The target is a MoaF-like domain-containing protein from Collimonas.

Target sequence: MQASAQEAAQTMAPAAVSDSAVGPSAADFPAAGKAVEVVFGDAIIDLNFRDLNTLSIYCRSGIFKGITETVQYTAVKIRPQVYMVYWHEPDSKLNVVHVEDFEHGTVHTNVAYPDGKFVHFKGSIKIVGNAK

Starting nanobody, numbered sequentially rather than by an antibody scheme: QVQLQESGGGLVQAGGSLRLSCAASGSILSLFFVGWYRQAPGKEREQVAGILSNGLTFYADSVKGRFTISRDNDTVYLQMNSLKPEDTAVYYCAAPRDPDNMFNSEYLYWGQGTQVTVSS

Co-folded model of the target and the binder:
């Protein structure tokens, strides 16, 4: 394996070198490259999974209408059609964990706040098209 | 029971500025979210800006760059610059109290409103 030392050094990201057991998103994540709609109460939220790492979030309705944020996400396969999907929001400082069940069209969101508040909501989820 | 009270409205010429205030009868700091909304006669109430307890702010496209929402311990403010006649409306502040209801807009508390009139 004689890739140049410069090229090998450039491909080793600091987090990847940590040998984390949680690597990049599962390659078979059904929403990769897709636009996804989630609904919690009267909030409709567009989740654009642009690839296996980048998620663009747009709140279409409800109290947070107009909020948008782009984050780096990880999707972990729990079983076929069920994924734990999580990310940190660098602007809001929220930590979010979804359990996304594409078989039954349900999603559980868990939101941890910087001040220690921790909330959970159950909603609906569906894939609606290709990510934009 | 939280009561919200807006102030700072008035008549201003186009291009002018106003600063609105929203005070609560309880502690404003205990509110997860405070939003500014406006309603022109015969139109639906629309959101113009919001601020979360963690300091995150957001704005409607029609006011971005002209309006700034901020807060201190007791008050949420809306600084309105470069005002246009189309900004004429009654302005309301609103808040949900409980983060467990943050996806249910029927739990918003509303103020009485303050009139903003922008003449050409």
């Amino acid at each position: 394996m004689q890739a140049s030392a410069q090229e090998a050094a450039q491909t080793m990201a600091p987090a990847a070198v940590s040998d984390s057991a949680v690597g990049p998103s599962a390659a078979d994540f059904p929403a990769a490259g897709k636009a996804v709609e989630v609904v919690f109460g009267d909030a409709i939220i567009d989740l654009n999974f642009r690839d296996l790492n980048t998620l663009s979030i747009y709140c279409r309705s409800g109290i947070f209408k107009g909020i948008t944020e782009t984050v780096q996400y990880t999707a972990v396969k729990i079983r076929p059609q069920v994924y734990m999907v999580y990310w940190h929001e660098p602007d809001s400082k929220l930590n979010v964990v979804h359990v996304e069940d594409f078989e039954h069209g349900t999603v559980h969101t868990n939101v941890a706040y910087p001040d220690g508040k921790f909330v959970h909501f159950k909603g609906s989820i569906k894939i609606v098209g290709n990510a934009k | 029971q939280v009561q919200l009270q807006e102030s700072g409205g008035g008549l201003v010429q186009a291009g002018g500025s106003l600063r609105l205030s929203c005070a609560a009868s309880g502690s404003i700091l205990s509110l997860f979210f405070v939003g500014w909304y406006r309603q022109a006669p015969g139109k639906e109430r629309e959101q113009v800006a919001g601020i979360l307890s963690n300091g995150l702010t957001f704005y409607a496209d029609s006011v971005k760059g002209r309006f700034t929402i901020s807060r201190d311990n007791d008050t949420v403010y809306l600084q309105m610059n470069s005002l246009k006649p189309e900004d004429t409306a009654v302005y309301y502040c609103a808040a949900p109290r409980d983060p467990d209801n943050m996806f249910n807009s029927e739990y918003l508390y509303w103020g009485q409103g303050t009139q903003v009139t922008v003449s050409s």

All structures and binding effects described here are computed predictions, and none has been measured.

## Mutant 1: Asn54Thr

Asn54Thr, in the nanobody's CDR2 loop, is predicted to strengthen binding. Asn54 hydrogen-bonds to the backbone of target Ser92. Threonine keeps that bond and also rests against Ser92 and Lys93, probably helped by having a methyl group beside its hydroxyl. Binder Phe32 and Leu56 gain contacts with target Leu94 and Ile67, respectively. This mutant becomes the parent, the design that new mutants are built on and compared with.

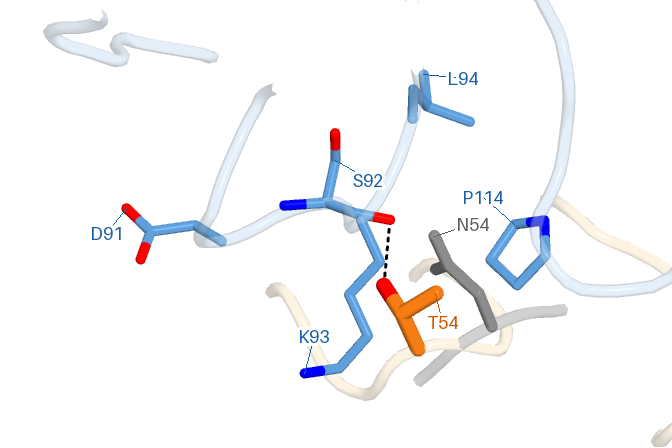
Asn54Thr, with the old side chain in gray, the new one in orange, and target residues including Ser92 and Lys93 in blue. Throughout, dashed lines are the polar contacts of just the one model drawn; some don't hold up in repeat predictions, and the text doesn't count them.

## Mutant 2: Phe58Lys

Predicted binding is about the same with Phe58Lys in CDR2. The phenylalanine ring lies against target Phe64 and Ile67. Lysine gives up Phe64, but touches Gly66 and Ile67 and hydrogen-bonds to the Lys65 backbone. Elsewhere, binder Pro99 gains target Tyr113, while binder Leu56 loses Ile67. The gains and losses seem to cancel, and the parent stays.

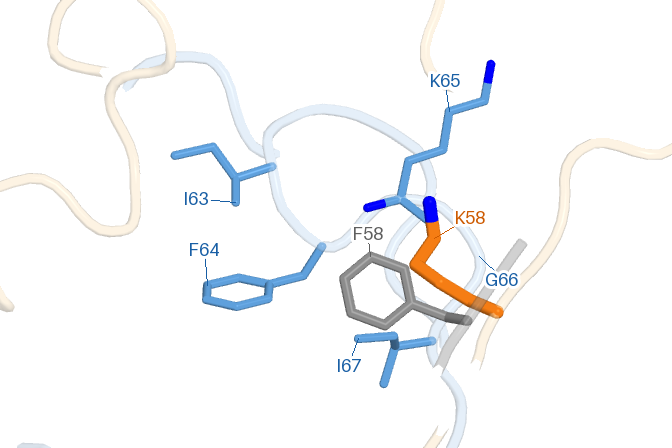
Phe58Lys beside the target stretch from Ile63 to Ile67.

## Mutant 3: Phe58Leu

Phe58Leu also leaves predicted binding essentially unchanged. Leucine meets the same target residues as the ring, Phe64 and Ile67, and binder Thr54 adds a hydrogen bond to the backbone of target Asp91. An aromatic side chain appears optional here, at least in this parent. Phe58 is kept.

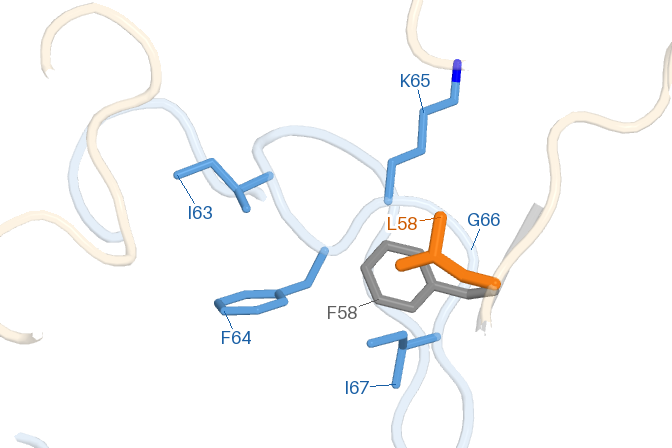
Phe58Leu with target Phe64, Ile67 and their neighbors.

## Mutant 4: Leu52Tyr

The CDR2 mutation Leu52Tyr is predicted to weaken binding sharply. Leu52 sits against target Phe64 and Ser92. With tyrosine, the nanobody cannot be placed reliably on the target, so there are no new contacts to interpret. The larger, hydroxyl-bearing ring may simply not fit, and it is dropped.

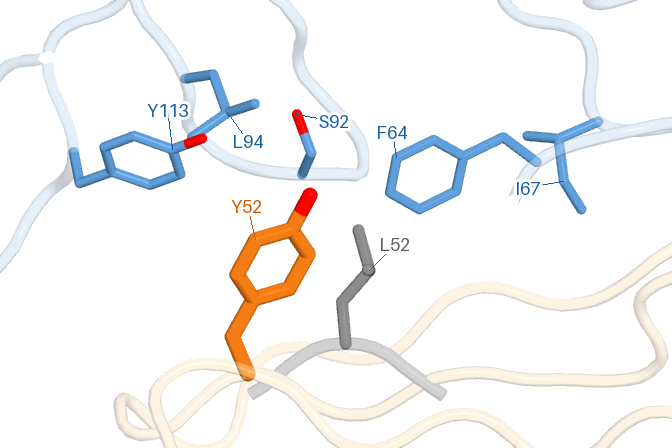
Leu52Tyr among target Phe64, Ser92, Leu94 and Tyr113.

## Mutant 5: Pro96Leu + Met102Ile

Together, Pro96Leu + Met102Ile in CDR3 are predicted to strengthen binding greatly. Pro96 only grazes target Ile63, whereas leucine settles against this hydrophobic loop residue. Met102 reaches target Phe64, Tyr113 and Phe121, of which isoleucine keeps only Phe121. In the binder framework, Tyr37 gains a hydrogen bond to the Ile63 backbone. Meanwhile, binder Phe32 loses target Leu94, and Thr54 no longer leans on target Ser92 and Lys93.

Better enclosure of Ile63 is a plausible reason for the gain, but neither mutation can be credited on its own. Both go into the new parent.

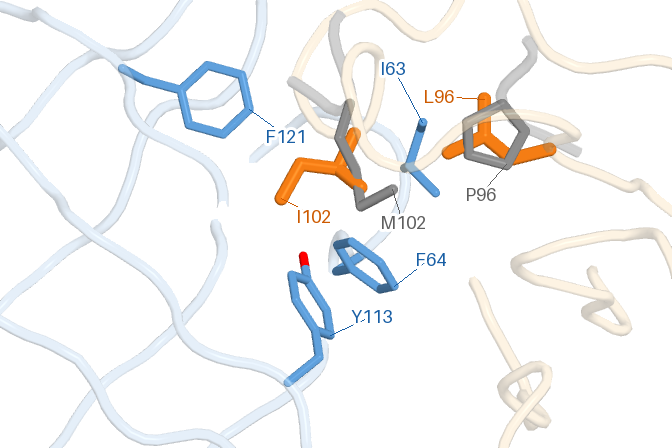
Pro96Leu + Met102Ile with target Ile63, Phe64, Tyr113 and Phe121.

## Mutant 6: Phe32Trp + Phe103Leu

Phe32Trp + Phe103Leu is predicted to weaken binding severely. In CDR1, Phe32 touches target Tyr113 and Lys117, and tryptophan retains only Tyr113. In CDR3, Phe103 covers a hydrophobic patch formed by target Phe40, Ala43 and Phe121. Leucine misses Ala43, although the backbone hydrogen bond to target Asp42 survives. Either mutation, or both, could be responsible, and neither is kept.

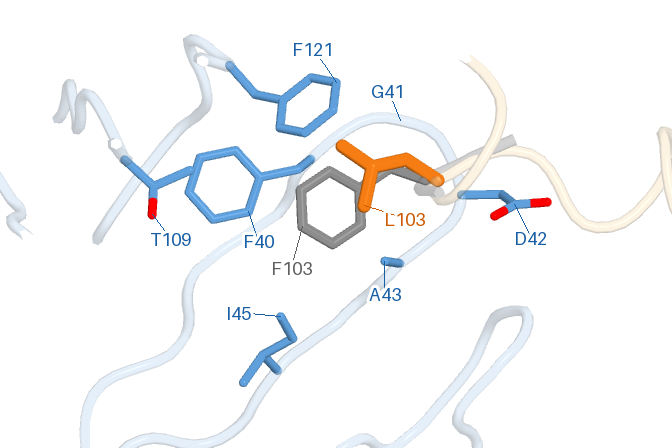
Phe103Leu facing target Phe40, Asp42, Ala43 and Phe121.

## Mutant 7: Leu108Ile

Leu108Ile, in CDR3, is predicted to weaken binding. Both isomers contact target Ile63, but with isoleucine in place, binder Leu96 loses its own contact with that residue. Branching closer to the backbone may change how the side chains fit around Ile63, even though size and hydrophobicity are much the same. The parent keeps Leu108.

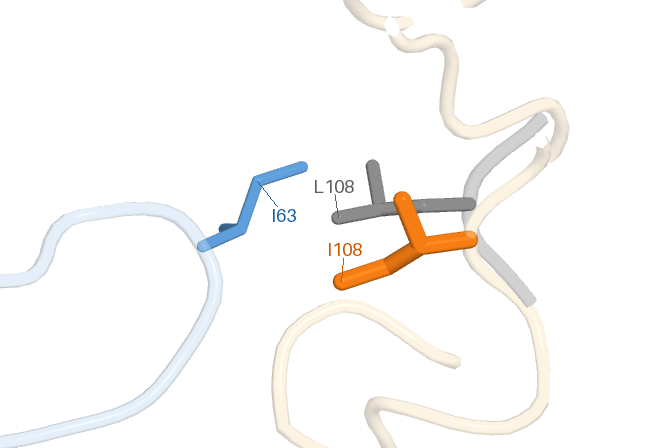
Leu108Ile next to target Ile63.

## Mutant 8: Phe103Thr

With Phe103Thr, binding is predicted to weaken. Threonine preserves the backbone bond to target Asp42 and still touches Phe40 and Phe121, but loses Ala43, just as leucine does. Binder Phe58 also trades target Phe64 and Ile67 for Ser92. A small, partly polar side chain probably covers the hydrophobic patch less well than a ring, and Phe103 stays.

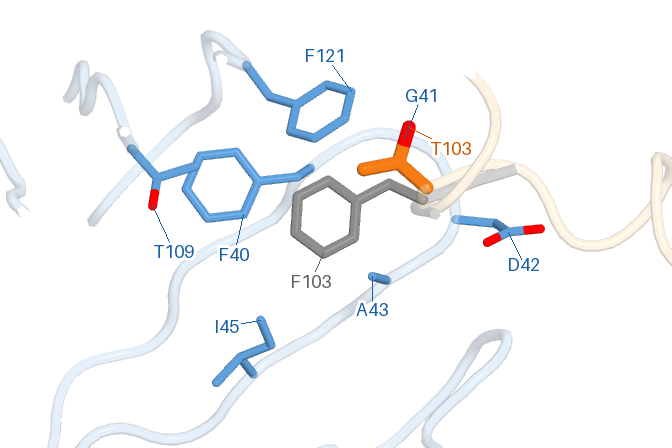
Phe103Thr with target Phe40, Asp42, Ala43 and Phe121.

## Mutant 9: Glu106Ala + Leu108Ile

The CDR3 pair Glu106Ala + Leu108Ile is predicted to weaken binding. Glu106 only brushes target Asp42, and alanine has no consistent target contact. Ile108 still meets target Ile63, while binder Pro99 gains target Val119. Since Leu108Ile is unfavorable alone, it may account for this result too. Removing a negative charge near Asp42 does not rescue it, and the pair is discarded.

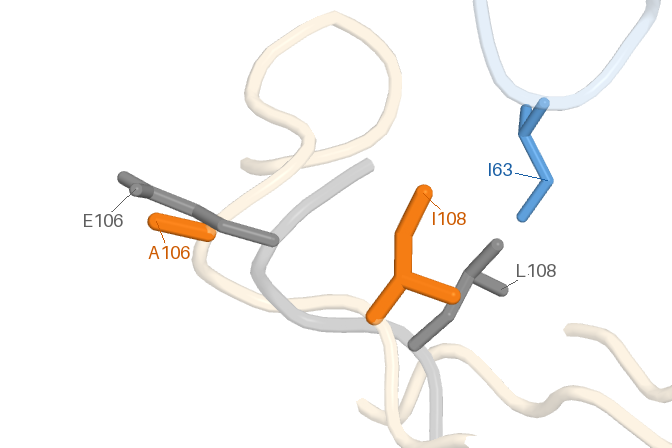
Glu106Ala + Leu108Ile, shown with target Ile63.

## Mutant 10: Phe103Gly

Phe103Gly is predicted to weaken binding drastically. Glycine removes the side chain that covers target Phe40, Ala43 and Phe121, and no dependable bound arrangement emerges. Lost hydrophobic contact is a likely cause, perhaps compounded by a floppier CDR3. The parent is unchanged.

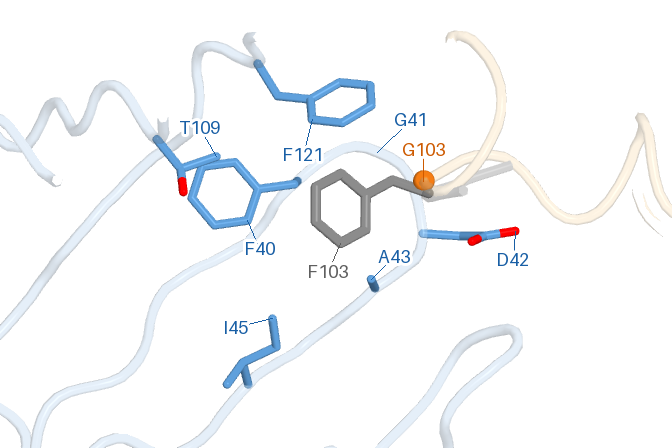
Phe103Gly opposite target Phe40, Ala43 and Phe121.

## Mutant 11: Leu56Gly

In CDR2, Leu56Gly is predicted to strengthen binding. In the current parent, Leu56 lies against target Lys93 and Pro114, while glycine only skims Asp91, Ser92 and Lys93. The gains appear elsewhere: binder Leu52 reaches target Leu94, Thr54 reaches target Pro114, and framework Gln47 forms a backbone-to-backbone hydrogen bond with target Lys65.

Less bulk, or glycine's greater backbone freedom, may let the surrounding residues seat more closely. This mutant becomes the parent.

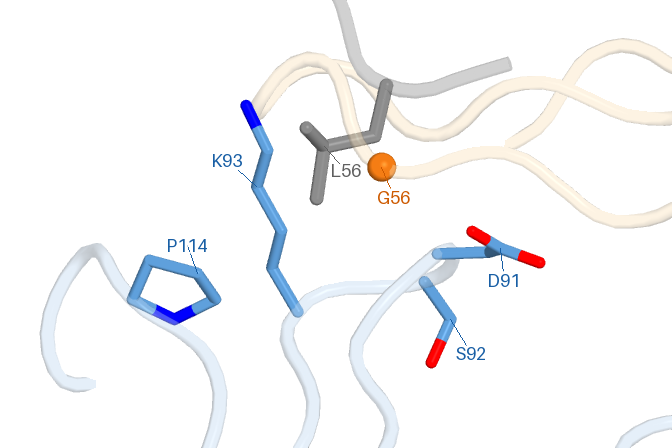
Leu56Gly near target Asp91, Ser92, Lys93 and Pro114.

## Mutant 12: Leu52Phe + Asp100Asn

Combining Leu52Phe + Asp100Asn is predicted to weaken binding. Phenylalanine keeps leucine's contacts with target Leu94 and Tyr113 and adds Phe64. Position 100, in CDR3, stays at the fringe of target Val119 and Phe121.

However, binder Gln47 and Tyr59 lose their hydrogen bonds to the backbones of target Ile63 and Thr68, and binder Phe58 loses target Ser92. The ring may push its neighbors out of position, which would fit the tyrosine result, but this mutant cannot separate the two mutations. Neither is carried forward.

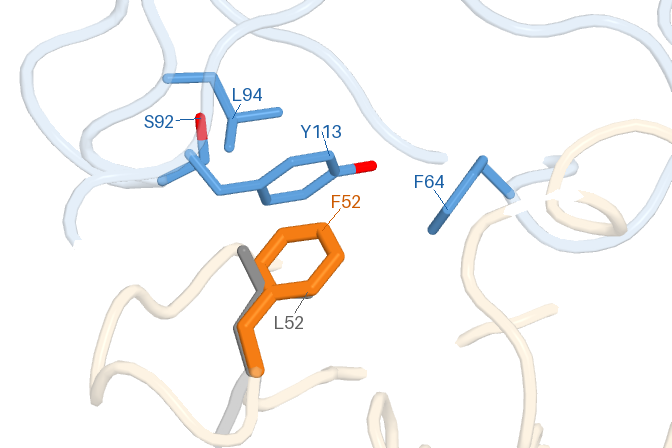
Leu52Phe among target Phe64, Ser92, Leu94 and Tyr113.

## Mutant 13: Leu96Ile + Ser105Asp

Binding is predicted to weaken greatly with Leu96Ile + Ser105Asp in CDR3. Position 96 contacts target Ile63 with either side chain. Ser105 hydrogen-bonds to target Asp42 through both its backbone and its hydroxyl. Aspartate keeps the backbone bond but replaces the hydroxyl with a negative charge close to that of Asp42.

Asp105 also presses against target Asp42 and Gly62 and bonds to the Ile63 backbone, while binder Gln47 loses its bond there. Binder Tyr37 and Ile102 gain contacts with target Ile63 and Phe64. Charge repulsion plausibly outweighs the additions, though Leu96Ile may share the blame. The parent stays.

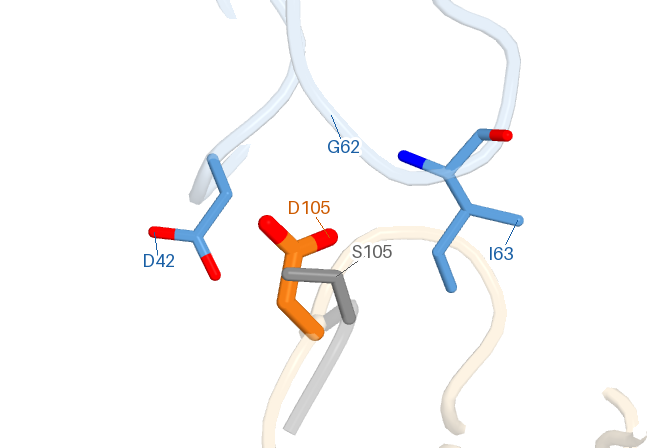
Ser105Asp beside target Asp42, Gly62 and Ile63.

## Mutant 14: Asp100Asn

On its own, Asp100Asn makes little difference to predicted binding and is not adopted. Both side chains have only marginal contact with target Val119 and Phe121. This points to Leu52Phe as the likely problem in mutant 12. Binder Gln47 again loses its bond to the target Ile63 backbone, so that loss alone is unlikely to explain mutants 12 and 13.

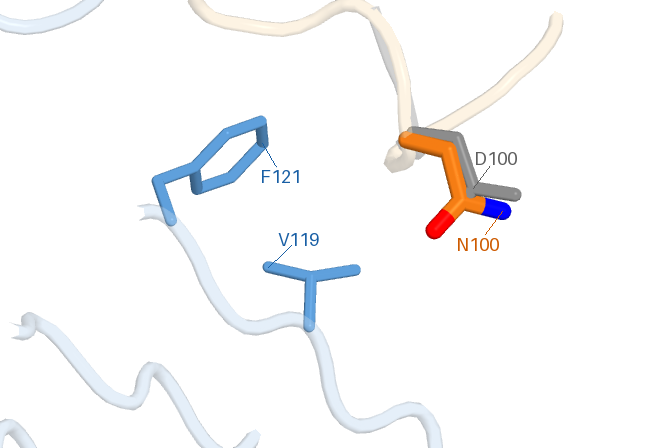
Asp100Asn near target Val119 and Phe121.

## Mutant 15: Tyr59Phe

Predicted binding holds steady with Tyr59Phe in CDR2. This position pairs with target Thr68 through a backbone-to-backbone hydrogen bond, which phenylalanine makes too. The tyrosine hydroxyl appears to contribute little, and the parent retains Tyr59.

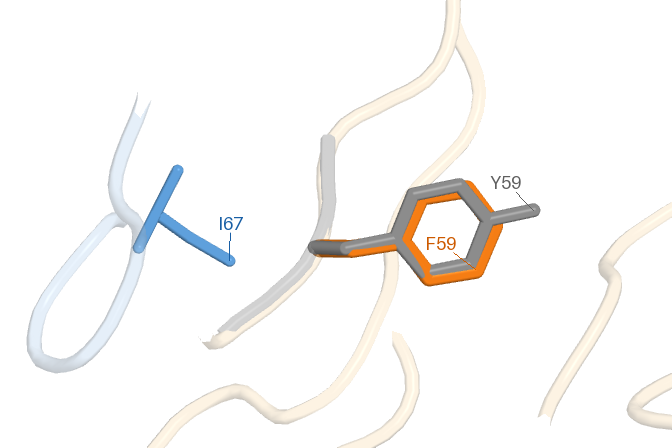
Tyr59Phe, shown with target Ile67.

## Mutant 16: Asn104Arg

Asn104Arg, in CDR3, is predicted to leave binding much as it is. Like asparagine, arginine makes only glancing contact with target Asp42 and Ile63. It forms no salt bridge, and binder Glu106 now sits close to the like-charged Asp42. Simply placing a positive charge near this acid does not seem to be enough, and the mutation is left out.

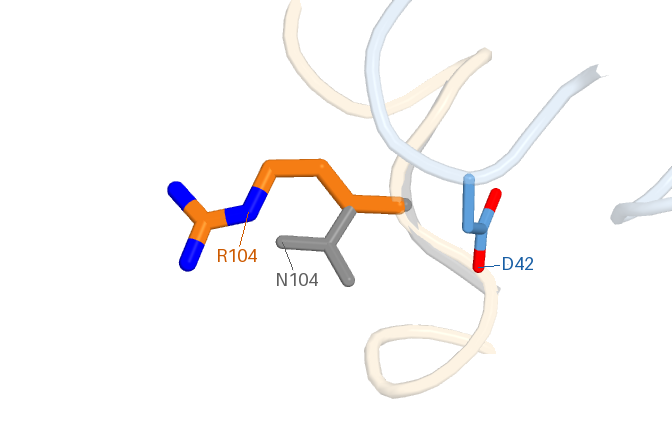
Asn104Arg near target Asp42.

## The resulting design

The best design overall is mutant 11, which carries Asn54Thr + Leu56Gly + Pro96Leu + Met102Ile. It is predicted to bind far more strongly than the starting nanobody, and its interface is modeled with confidence.

Final sequence: QVQLQESGGGLVQAGGSLRLSCAASGSILSLFFVGWYRQAPGKEREQVAGILSTGGTFYADSVKGRFTISRDNDTVYLQMNSLKPEDTAVYYCAALRDPDNIFNSEYLYWGQGTQVTVSS

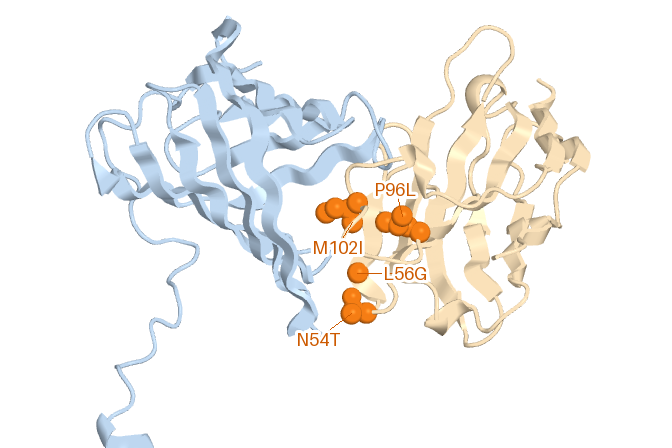
The final complex, with the target in pale blue, the nanobody in pale orange, and side chains that differ from the start as orange spheres.

## What this target wants from a binder

The predictions favor a close hydrophobic fit around the target's Ile63 and Phe64 loop. Binder Phe33, Leu96 and Leu108 surround Ile63, while framework Tyr37 and Gln47 hydrogen-bond to its backbone and Glu44 forms a salt bridge with target Lys65. Leucine is preferred to isoleucine at 108, and Leu96 is supported as a pair with Ile102.

At the target's Phe40, Ala43 and Phe121 patch, they favor a large hydrophobic side chain at binder position 103, with phenylalanine the best of those tried. Next door, target Asp42 appears to suit a small, neutral hydrogen-bond donor such as binder Ser105.

In CDR2, the favored residues are modest in size: leucine at 52, threonine at 54 and glycine at 56. The backbone also contributes here, with binder Thr57 bonding to target Asp91 and Ser92, and Tyr59 to target Thr68. Binder positions 58, 59, 100 and 104 tolerate the substitutions tried, without predicted benefit.

The predictions argue against aromatic rings at 52, small residues at 103, isoleucine at 108 and, less certainly, a negative charge at 105.